The target is a pyridoxamine 5'-phosphate oxidase family protein from bacteria.

Target sequence: MTEPEQLRHAVQRAIAEGSFCTLATSSAENRPHVVGVLYVAVDGILYVGTTRQSTKARNIAQNRRVAVCIPVAQHPGLPPLCVQFQGTAEICSVQDPRLAALMQAGRLDAIIGHDALAEPGICFLRITPGRRVAAYGIGVPLDELMRDPIHASRSVVLA

Starting minibinder sequence: HRIRKIRLDFPDGFYFVYMSDGDGSSDDNEKLRKKLEALLFMAQFDDMPEQIELIEELLKEVK

Structure prediction before any mutation:
Amino acid sequence: MTEPEQLRHAVQRAIAEGSFCTLATSSAENRPHVVGVLYVAVDGILYVGTTRQSTKARNIAQNRRVAVCIPVAQHPGLPPLCVQFQGTAEICSVQDPRLAALMQAGRLDAIIGHDALAEPGICFLRITPGRRVAAYGIGVPLDELMRDPIHASRSVVLA
Amino acid sequence: HRIRKIRLDFPDGFYFVYMSDGDGSSDDNEKLRKKLEALLFMAQFDDMPEQIELIEELLKEVK
């Protein structure tokens, strides 16, 4: 693989293998909100279980623009290694056919159990990353990171 | 085998964790550990000492 392909695959693995991220949303009046959430990635799309009453869900209902940061690693004395992106989110009911197929296949178990589907107001956030994804420190040797941390950012285009 | 459903509340939501007192598969235990570790990080991030203690005890139960 070429070096750009190696970085793209590392970023894709970080998204696919991660289970926690910070999710930024904003209201229709541009009031920001940030919260840690559990997620599952399937084919590059992130899914989060929540309720319609949550702040993040109420924001997305009025403003679909979101941002996500996925922490990957932490080294003493360095900024956290991470993957970050902007994207769009939509609220999906538990009856959405796209979600029904994933739930039947067991692909969403990490973010919701079957008993949780009976909770009032349960829904899913379906988050589509934007085309470009930023990566900090991924694919950079640690000694190079220590010498020059401000130049350790990379950008990839996800196909 | 008995399965315990545990609800973990957070400021903007909640999560269920399902604990078994039987011997699960190594794959099932790895998935449970990974989920509990992510929830521990969330509880630490939100400074929730009671949730931190509970999740740490649950992690001791995972093989």

All structures and outcomes here are a model's predictions, plausible but untested by experiment.

## Design 1: Loop, strand and helix

What do D12→S/F14→W/Y15→F/K34→N do to the starting binder?

The design ranks worse, so the start remains the parent, the best design so far and the basis for new edits. Charges disappear from a loop (D12) and helix 1 (K34), and two rings on strand 2 change. Neither version is placed reliably on the target, so contacts cannot explain the drop.

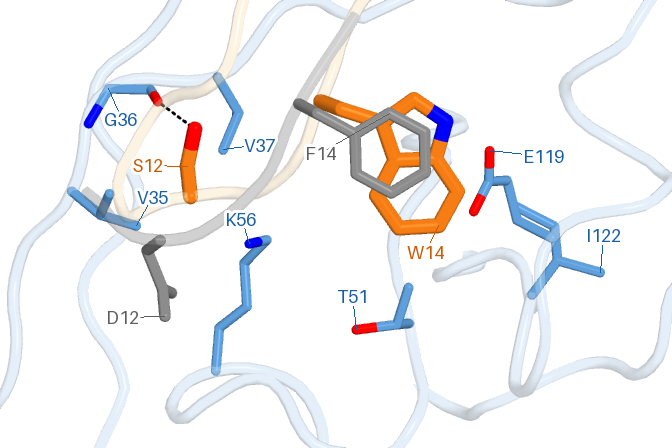
D12→S/F14→W near target V35, T51, K56 and E119, with old side chains gray, new ones orange and target residues blue. The close-ups each come from a single predicted structure, whose polar contacts are dashed; the text follows the consensus of the predictions, so the two can differ.

## Design 2: Asparagine at 41

Does F41→N on helix 1 make a difference?

It ranks about the same and is not kept. The small amide rests against target F20, whereas the parent's placement is too uncertain to assign contacts to its ring. That contact brings no evident advantage.

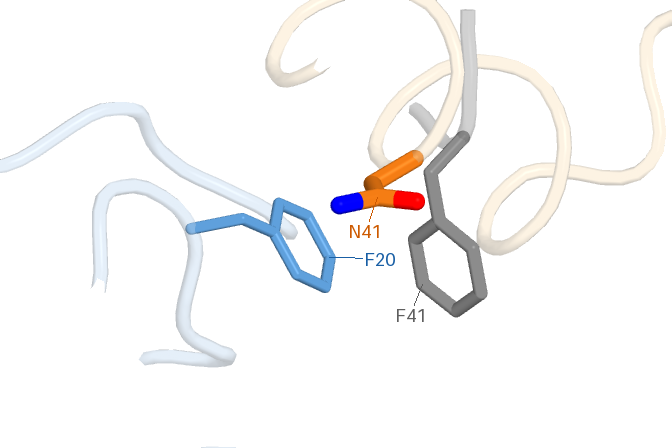
F41→N beside target F20.

## Design 3: Leucines and alanines

How does K5→A/F14→L/F16→L/K35→A fare?

It ranks worse than the parent. Leucines replace two rings on strand 2, while strand 1 and helix 1 each lose a lysine. With no dependable binding geometry before or after, the cause stays open.

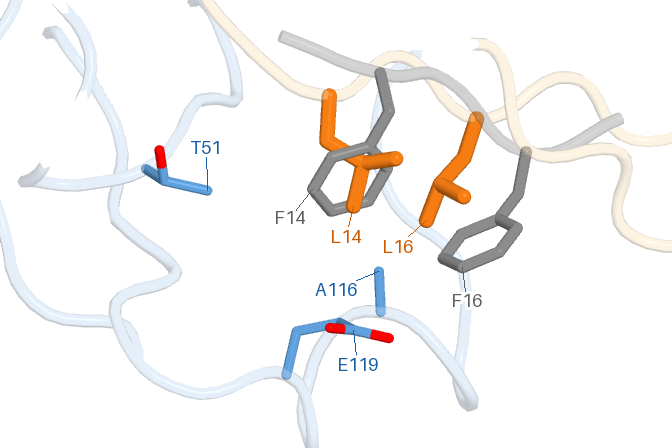
F14→L/F16→L near target T51, A116 and E119.

## Design 4: Leucine in the loop

What happens with D12→L alone?

The binder ranks worse. Leucine is branched like aspartate, but its side chain has no charge and forms no hydrogen bonds. The loop may need those properties, though neither version docks clearly enough to show it.

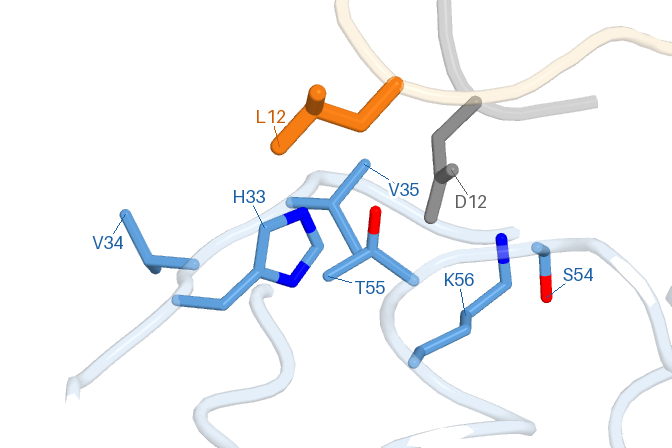
D12→L near target H33, S54, T55 and K56.

## Design 5: Positions 5 and 46

Where does K5→G/D46→H leave the binder?

It ranks better and becomes the parent. A defined interface now appears, in which H46 on helix 1 lies against target V35 and hydrogen-bonds to the backbone of target G36. Histidine plausibly suits this spot by offering both a flat ring and polar nitrogens. G5 on strand 1 has no lasting contact, but the two edits are not tested separately.

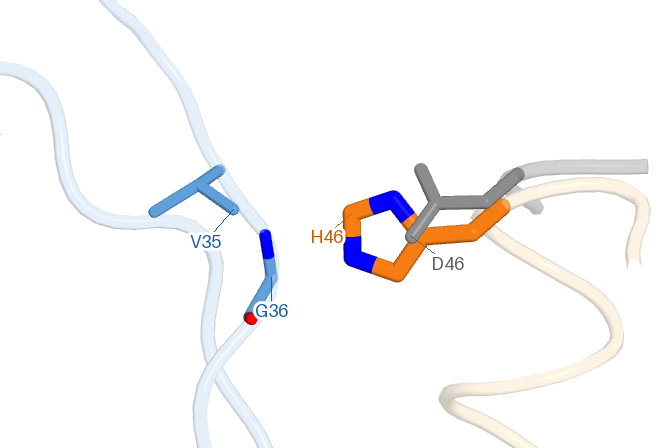
D46→H beside target V35 and G36.

## Design 6: Rearranging aromatics

What follows from Y15→M/Y18→T/M42→W/F45→S?

The result ranks far worse and has no settled position on the target. In the parent, Y15 meets target L38, and Y18 hydrogen-bonds to target H114 and D115. On helix 1, M42 covers target F20 and G36 to L38, while F45 covers target F20, T22 and G36. Removing three rings and inserting a bulky one probably disturbs both patches.

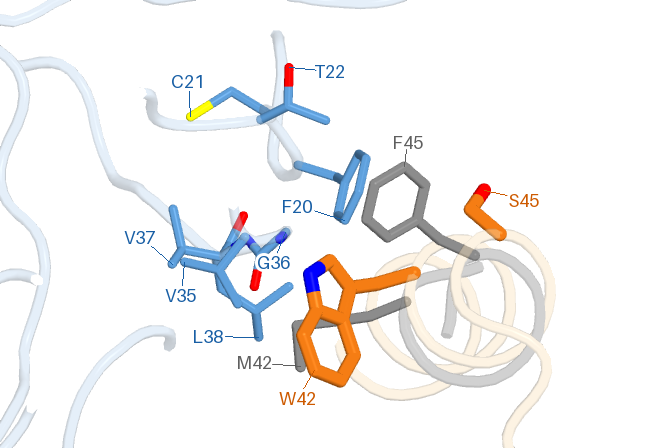
M42→W/F45→S laid onto the parent's pose, near target F20, T22, G36 and L38.

## Design 7: A hydroxyl and a methyl

How does the binder respond to Y15→F/A38→M?

It ranks far worse, and its docking becomes uncertain. The parent's Y15 leans on target L38 and hydrogen-bonds to its backbone, while A38 only grazes target S19 and L38. Losing the tyrosine hydroxyl could remove an anchor, methionine could crowd a tight space, or both.

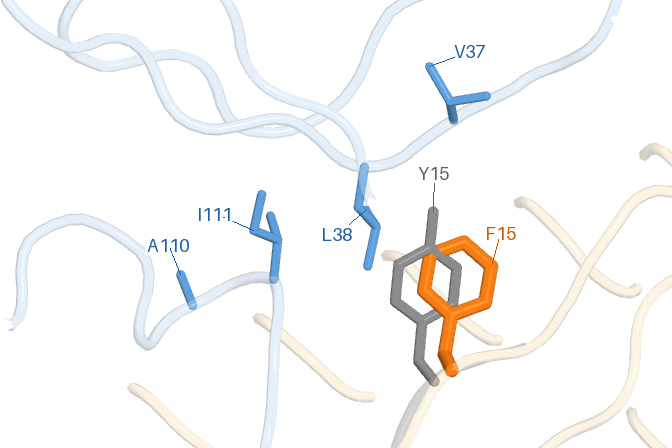
Y15→F near target V37, L38, A110 and I111.

## Design 8: Four hydrophobic swaps

What is the effect of F14→M/F16→W/L39→V/F41→M?

This design ranks far worse, with no reliable placement. In the parent, F14 meets target T51, A116 and E119, and F16 meets target D115 and A116. L39 touches target L38, and F41 touches target F20 and P71. All four replacements remain hydrophobic, suggesting that shape matters at one or more of these positions.

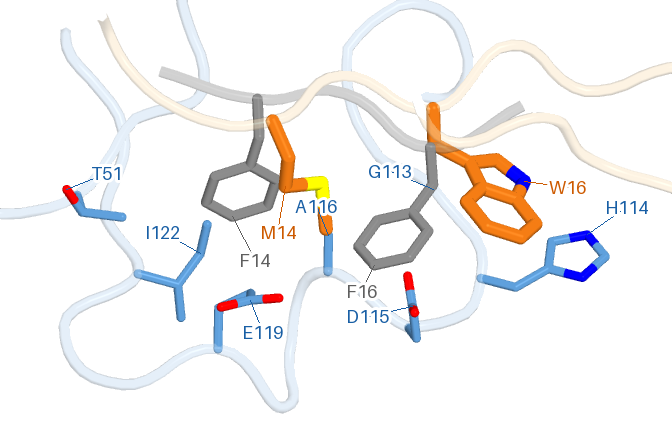
F14→M/F16→W near target T51, D115, A116 and E119.

## Design 9: Glutamine at 41

What does F41→Q do?

It ranks far better and is carried forward. Glutamine keeps the contact with target F20 and gives up target P71. Elsewhere on helix 1, K34 gains a hydrogen bond to the backbone of target E17, A38 settles against target S19, and F45 reaches target V35. A slimmer, flexible side chain may let the helix seat more closely. Asparagine made little difference earlier, but it is shorter and was tried on another parent.

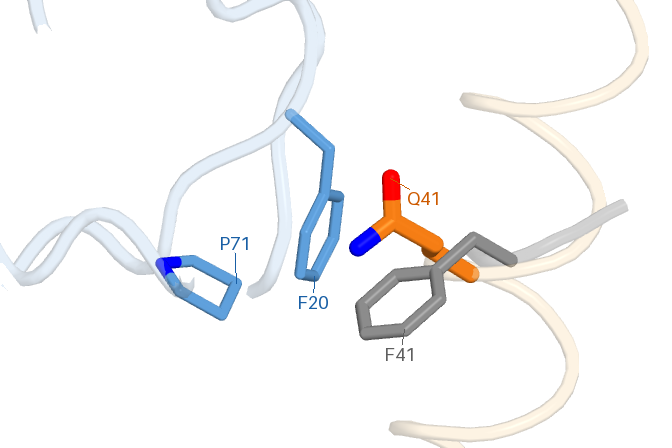
F41→Q beside target F20 and P71.

## Design 10: Across the interface

How does D12→S/Y15→R/A38→M/F45→Y compare with the new parent?

It ranks far worse and loses its defined interface. The parent's D12 nestles against target H33, S54 and T55, hydrogen-bonds to T55 and K56, and forms a salt bridge with K56 that serine cannot replace. The other edits alter the partners of target L38, S19 and the F20 patch, so no single edit can be blamed.

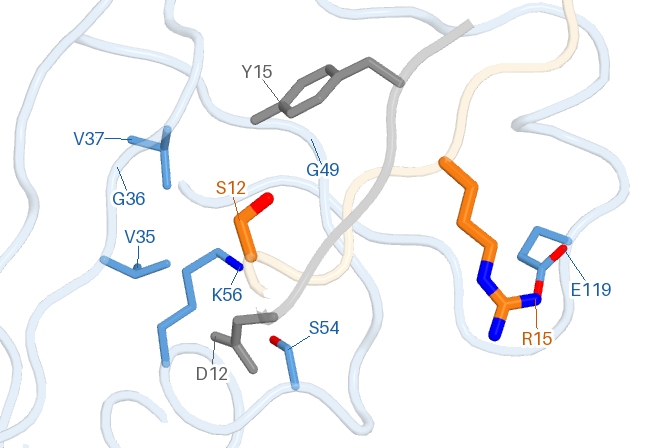
D12→S/Y15→R near target V37, S54, K56 and E119.

## Design 11: Positions 13 and 53

Does G13→N/E53→A shift the ranking?

The ranking is essentially unchanged, and the parent stays. G13 on strand 2 has no stable contact, whereas N13 touches target T50 and hydrogen-bonds to the backbone of target G49. D12 also presses against target K56. Position 53 on helix 2 has no regular partner either way. The added contacts do not explain the level result.

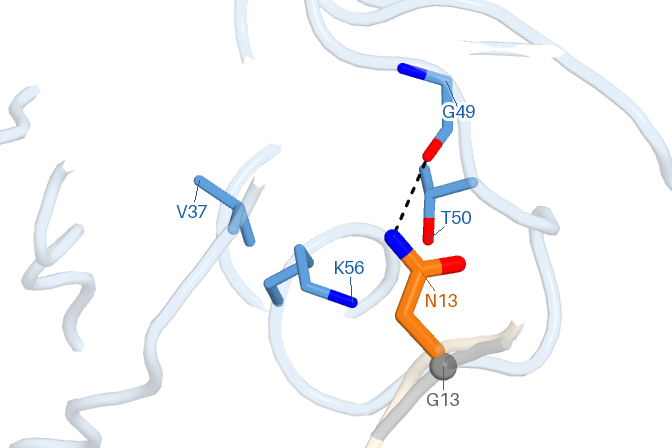
G13→N near target G49, T50 and K56.

## Design 12: Glycine and serine in the helices

What comes of A38→G/E57→S?

The pair ranks far worse. Alanine's methyl rests on target S19, while glycine only skims S19, F20 and L38, although binder K34 picks up contacts with target S19. Position 57 on helix 2 engages the target in neither version. Lost packing or less stable helices might contribute, but these small contact changes hardly explain so large a drop.

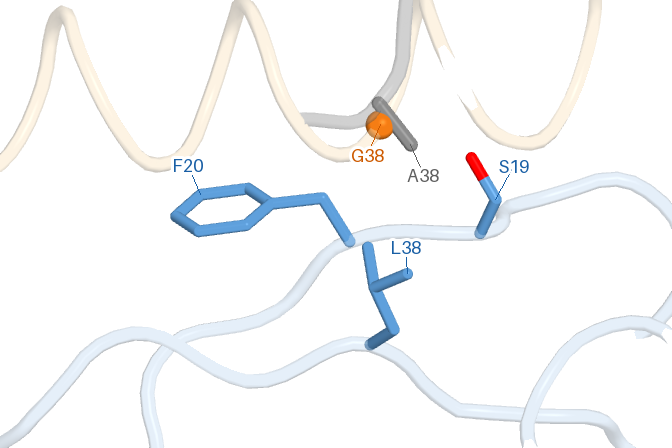
A38→G beside target S19, F20 and L38.

## Design 13: Strand 2 and helix 1

Where does F16→M/L39→V/Q41→M/F45→P land?

It ranks far worse, with no clear docking position. Every edited residue touches the target in the parent: F16 at target D115 and A116, L39 at L38, Q41 at F20, and F45 across F20, T22, V35 and G36. Proline removes that last broad contact surface and may distort helix 1, making it a plausible but unproven cause.

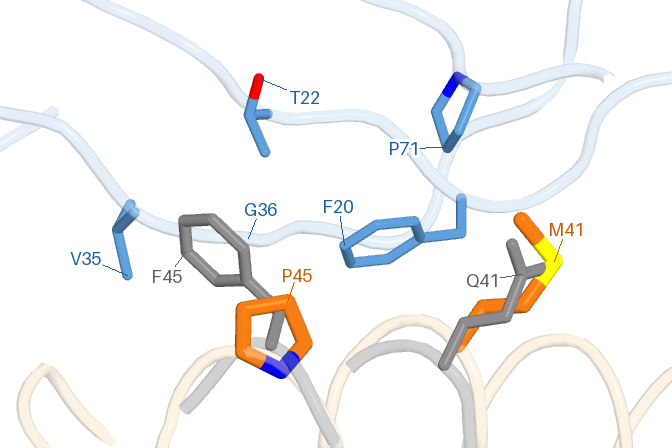
Q41→M/F45→P laid onto the parent's pose, near target F20, T22, V35 and P71.

## Design 14: Aspartates, glycine and isoleucine

What happens with Y18→D/S26→D/A38→G/M42→I?

The design ranks about level with the parent and is set aside. D18 loses tyrosine's contacts with target G113 to D115, and position 26 stays unengaged. I42 covers the same target residues as methionine, G38 makes only glancing contact, and K34 reaches target S19. Since G38 appears here without the drop of design 12, isoleucine may compensate for it, or E57→S may have caused that drop.

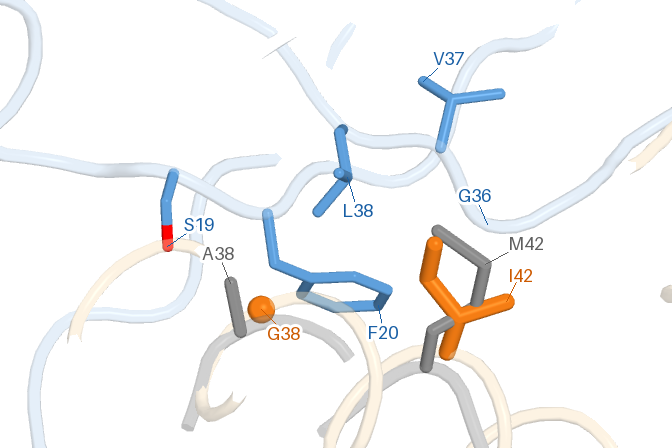
A38→G/M42→I near target S19, F20, G36, V37 and L38.

## Design 15: Positions 13, 38, 42 and 56

How does G13→N/A38→G/M42→I/E56→R fare?

This combination ranks better and becomes the parent. N13 adds hydrogen bonds to target T50 and the G49 backbone, while D12 closes against target K56. G38 loosens its contact with target S19 as K34 gains one, and I42 keeps methionine's partners. Position 56 on binder helix 2 has no persistent contact before or after.

Unlike design 14, this one retains Y18 and adds N13. The gain may come from combining those polar contacts with a refitted helix, but no edit is isolated.

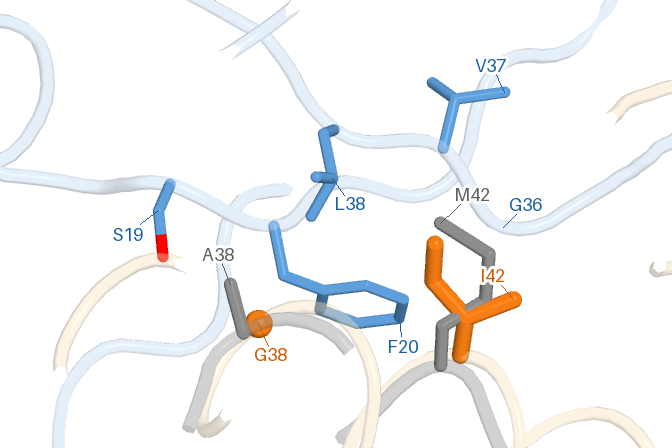
A38→G/M42→I beside target S19, F20 and G36 to L38.

## Design 16: The N-terminus

Does H1→S matter?

The design ranks much the same, and the parent keeps H1. Neither side chain holds a contact with the target, which fits an end of the chain that contributes little to the interface.

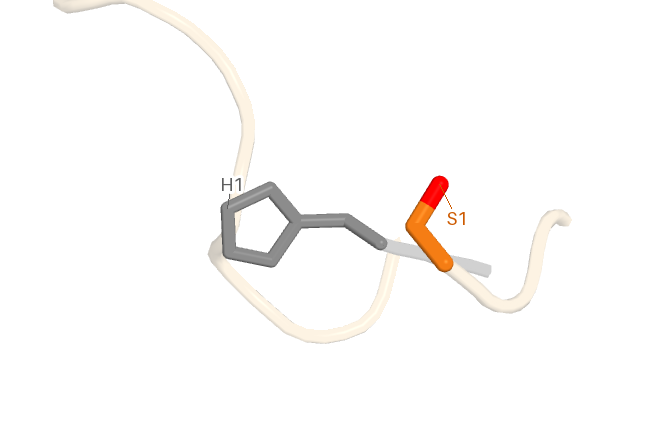
H1→S, with no target residue close enough to draw.

## Design 17: A longer acid

What does D9→E on strand 1 change?

There is no real change in rank, and the edit is dropped. Glutamate keeps the charge and adds a methylene, and neither acid finds a steady partner on the target.

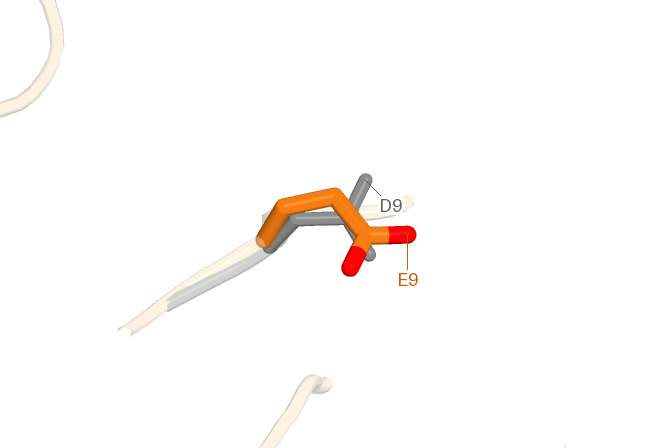
D9→E, with no target residue near enough to show.

## Design 18: Along strand 2

What results from N13→D/F14→P/Y18→D/E30→A?

The binder ranks worse. D13 keeps target T50, trades the G49 backbone bond for one to T51, and gains a salt bridge with target K56. However, P14 retains only target E119 among phenylalanine's partners, and D18 merely brushes target H114. D12 also loses its contact with target H33 and part of its hold on K56. Position 30 stays unengaged. The losses probably outweigh the new salt bridge, and proline may also strain the strand.

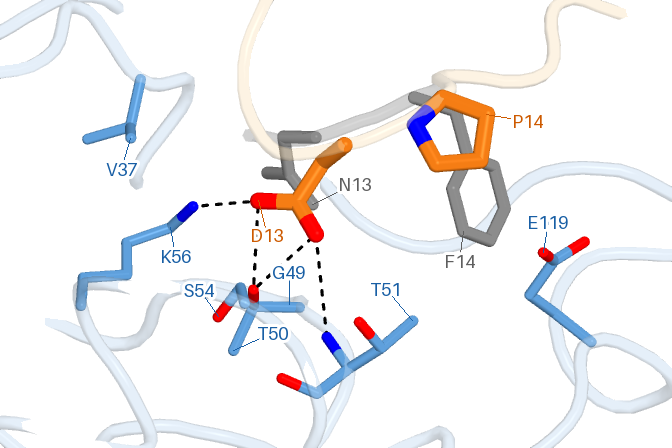
N13→D/F14→P near target T50, T51, K56 and E119.

## Design 19: Positions 11 and 35

How does P11→K/K35→Y turn out?

It ranks worse, leaving the parent in place. Y35 touches target L38 and A110 as lysine does, while K11 loses proline's faint contact with target V35. F45 gains target V34, but Y18 slips from target G113 and K34 from target S19. A looser loop or the bulkier ring may shift the fit.

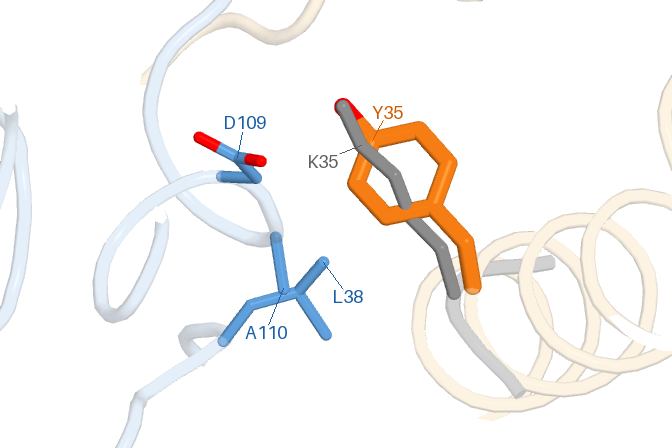
K35→Y near target L38, D109 and A110.

## What the target wants

Design 15 is the best overall and ranks far better than the start, with a confidently predicted interface. It carries K5→G/G13→N/A38→G/F41→Q/M42→I/D46→H/E56→R.

Final sequence: HRIRGIRLDFPDNFYFVYMSDGDGSSDDNEKLRKKLEGLLQIAQFHDMPEQIELIRELLKEVK

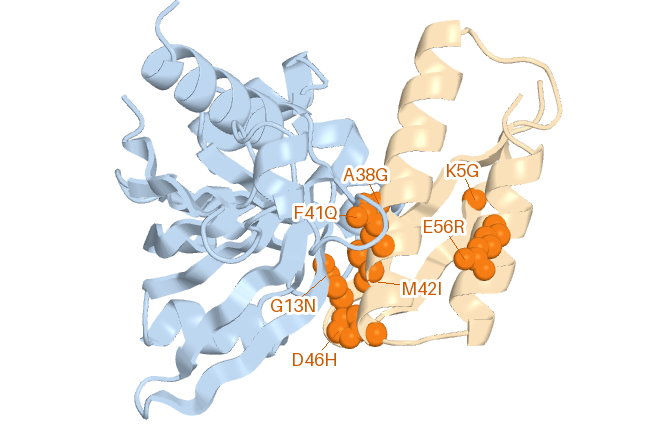
The whole final complex, with the target pale blue, the binder pale orange and side chains that differ from the start as orange spheres.

Along the binder's loop and strands, the predictions favor aspartate at 12 for target T55 and K56, with asparagine at 13 for target G49 and T50. They favor retaining the aromatic row: F14 and F16 around target A116, Y15 at target L38, and Y18 hydrogen-bonding to target H114 and D115. Binder R7 adds a salt bridge to target E119.

On helix 1, they favor hydrophobic L39, I42 and F45 over the target surface formed by F20, T22 and V35 to L38, flanked by histidine at 46. K34 reaches target E17 and S19, and K35 lies against target L38 and A110. Glutamine at 41, against target F20, is the clearest gain from a single edit. Binder position 38 is best kept small, with glycine faring well only in designs that also carry I42.

The predictions argue against leucine at 12. On the less direct evidence of combined edits, they also discourage methionine at 38, proline at 14 or 45, and replacing the rings at 14, 15, 16 or 45.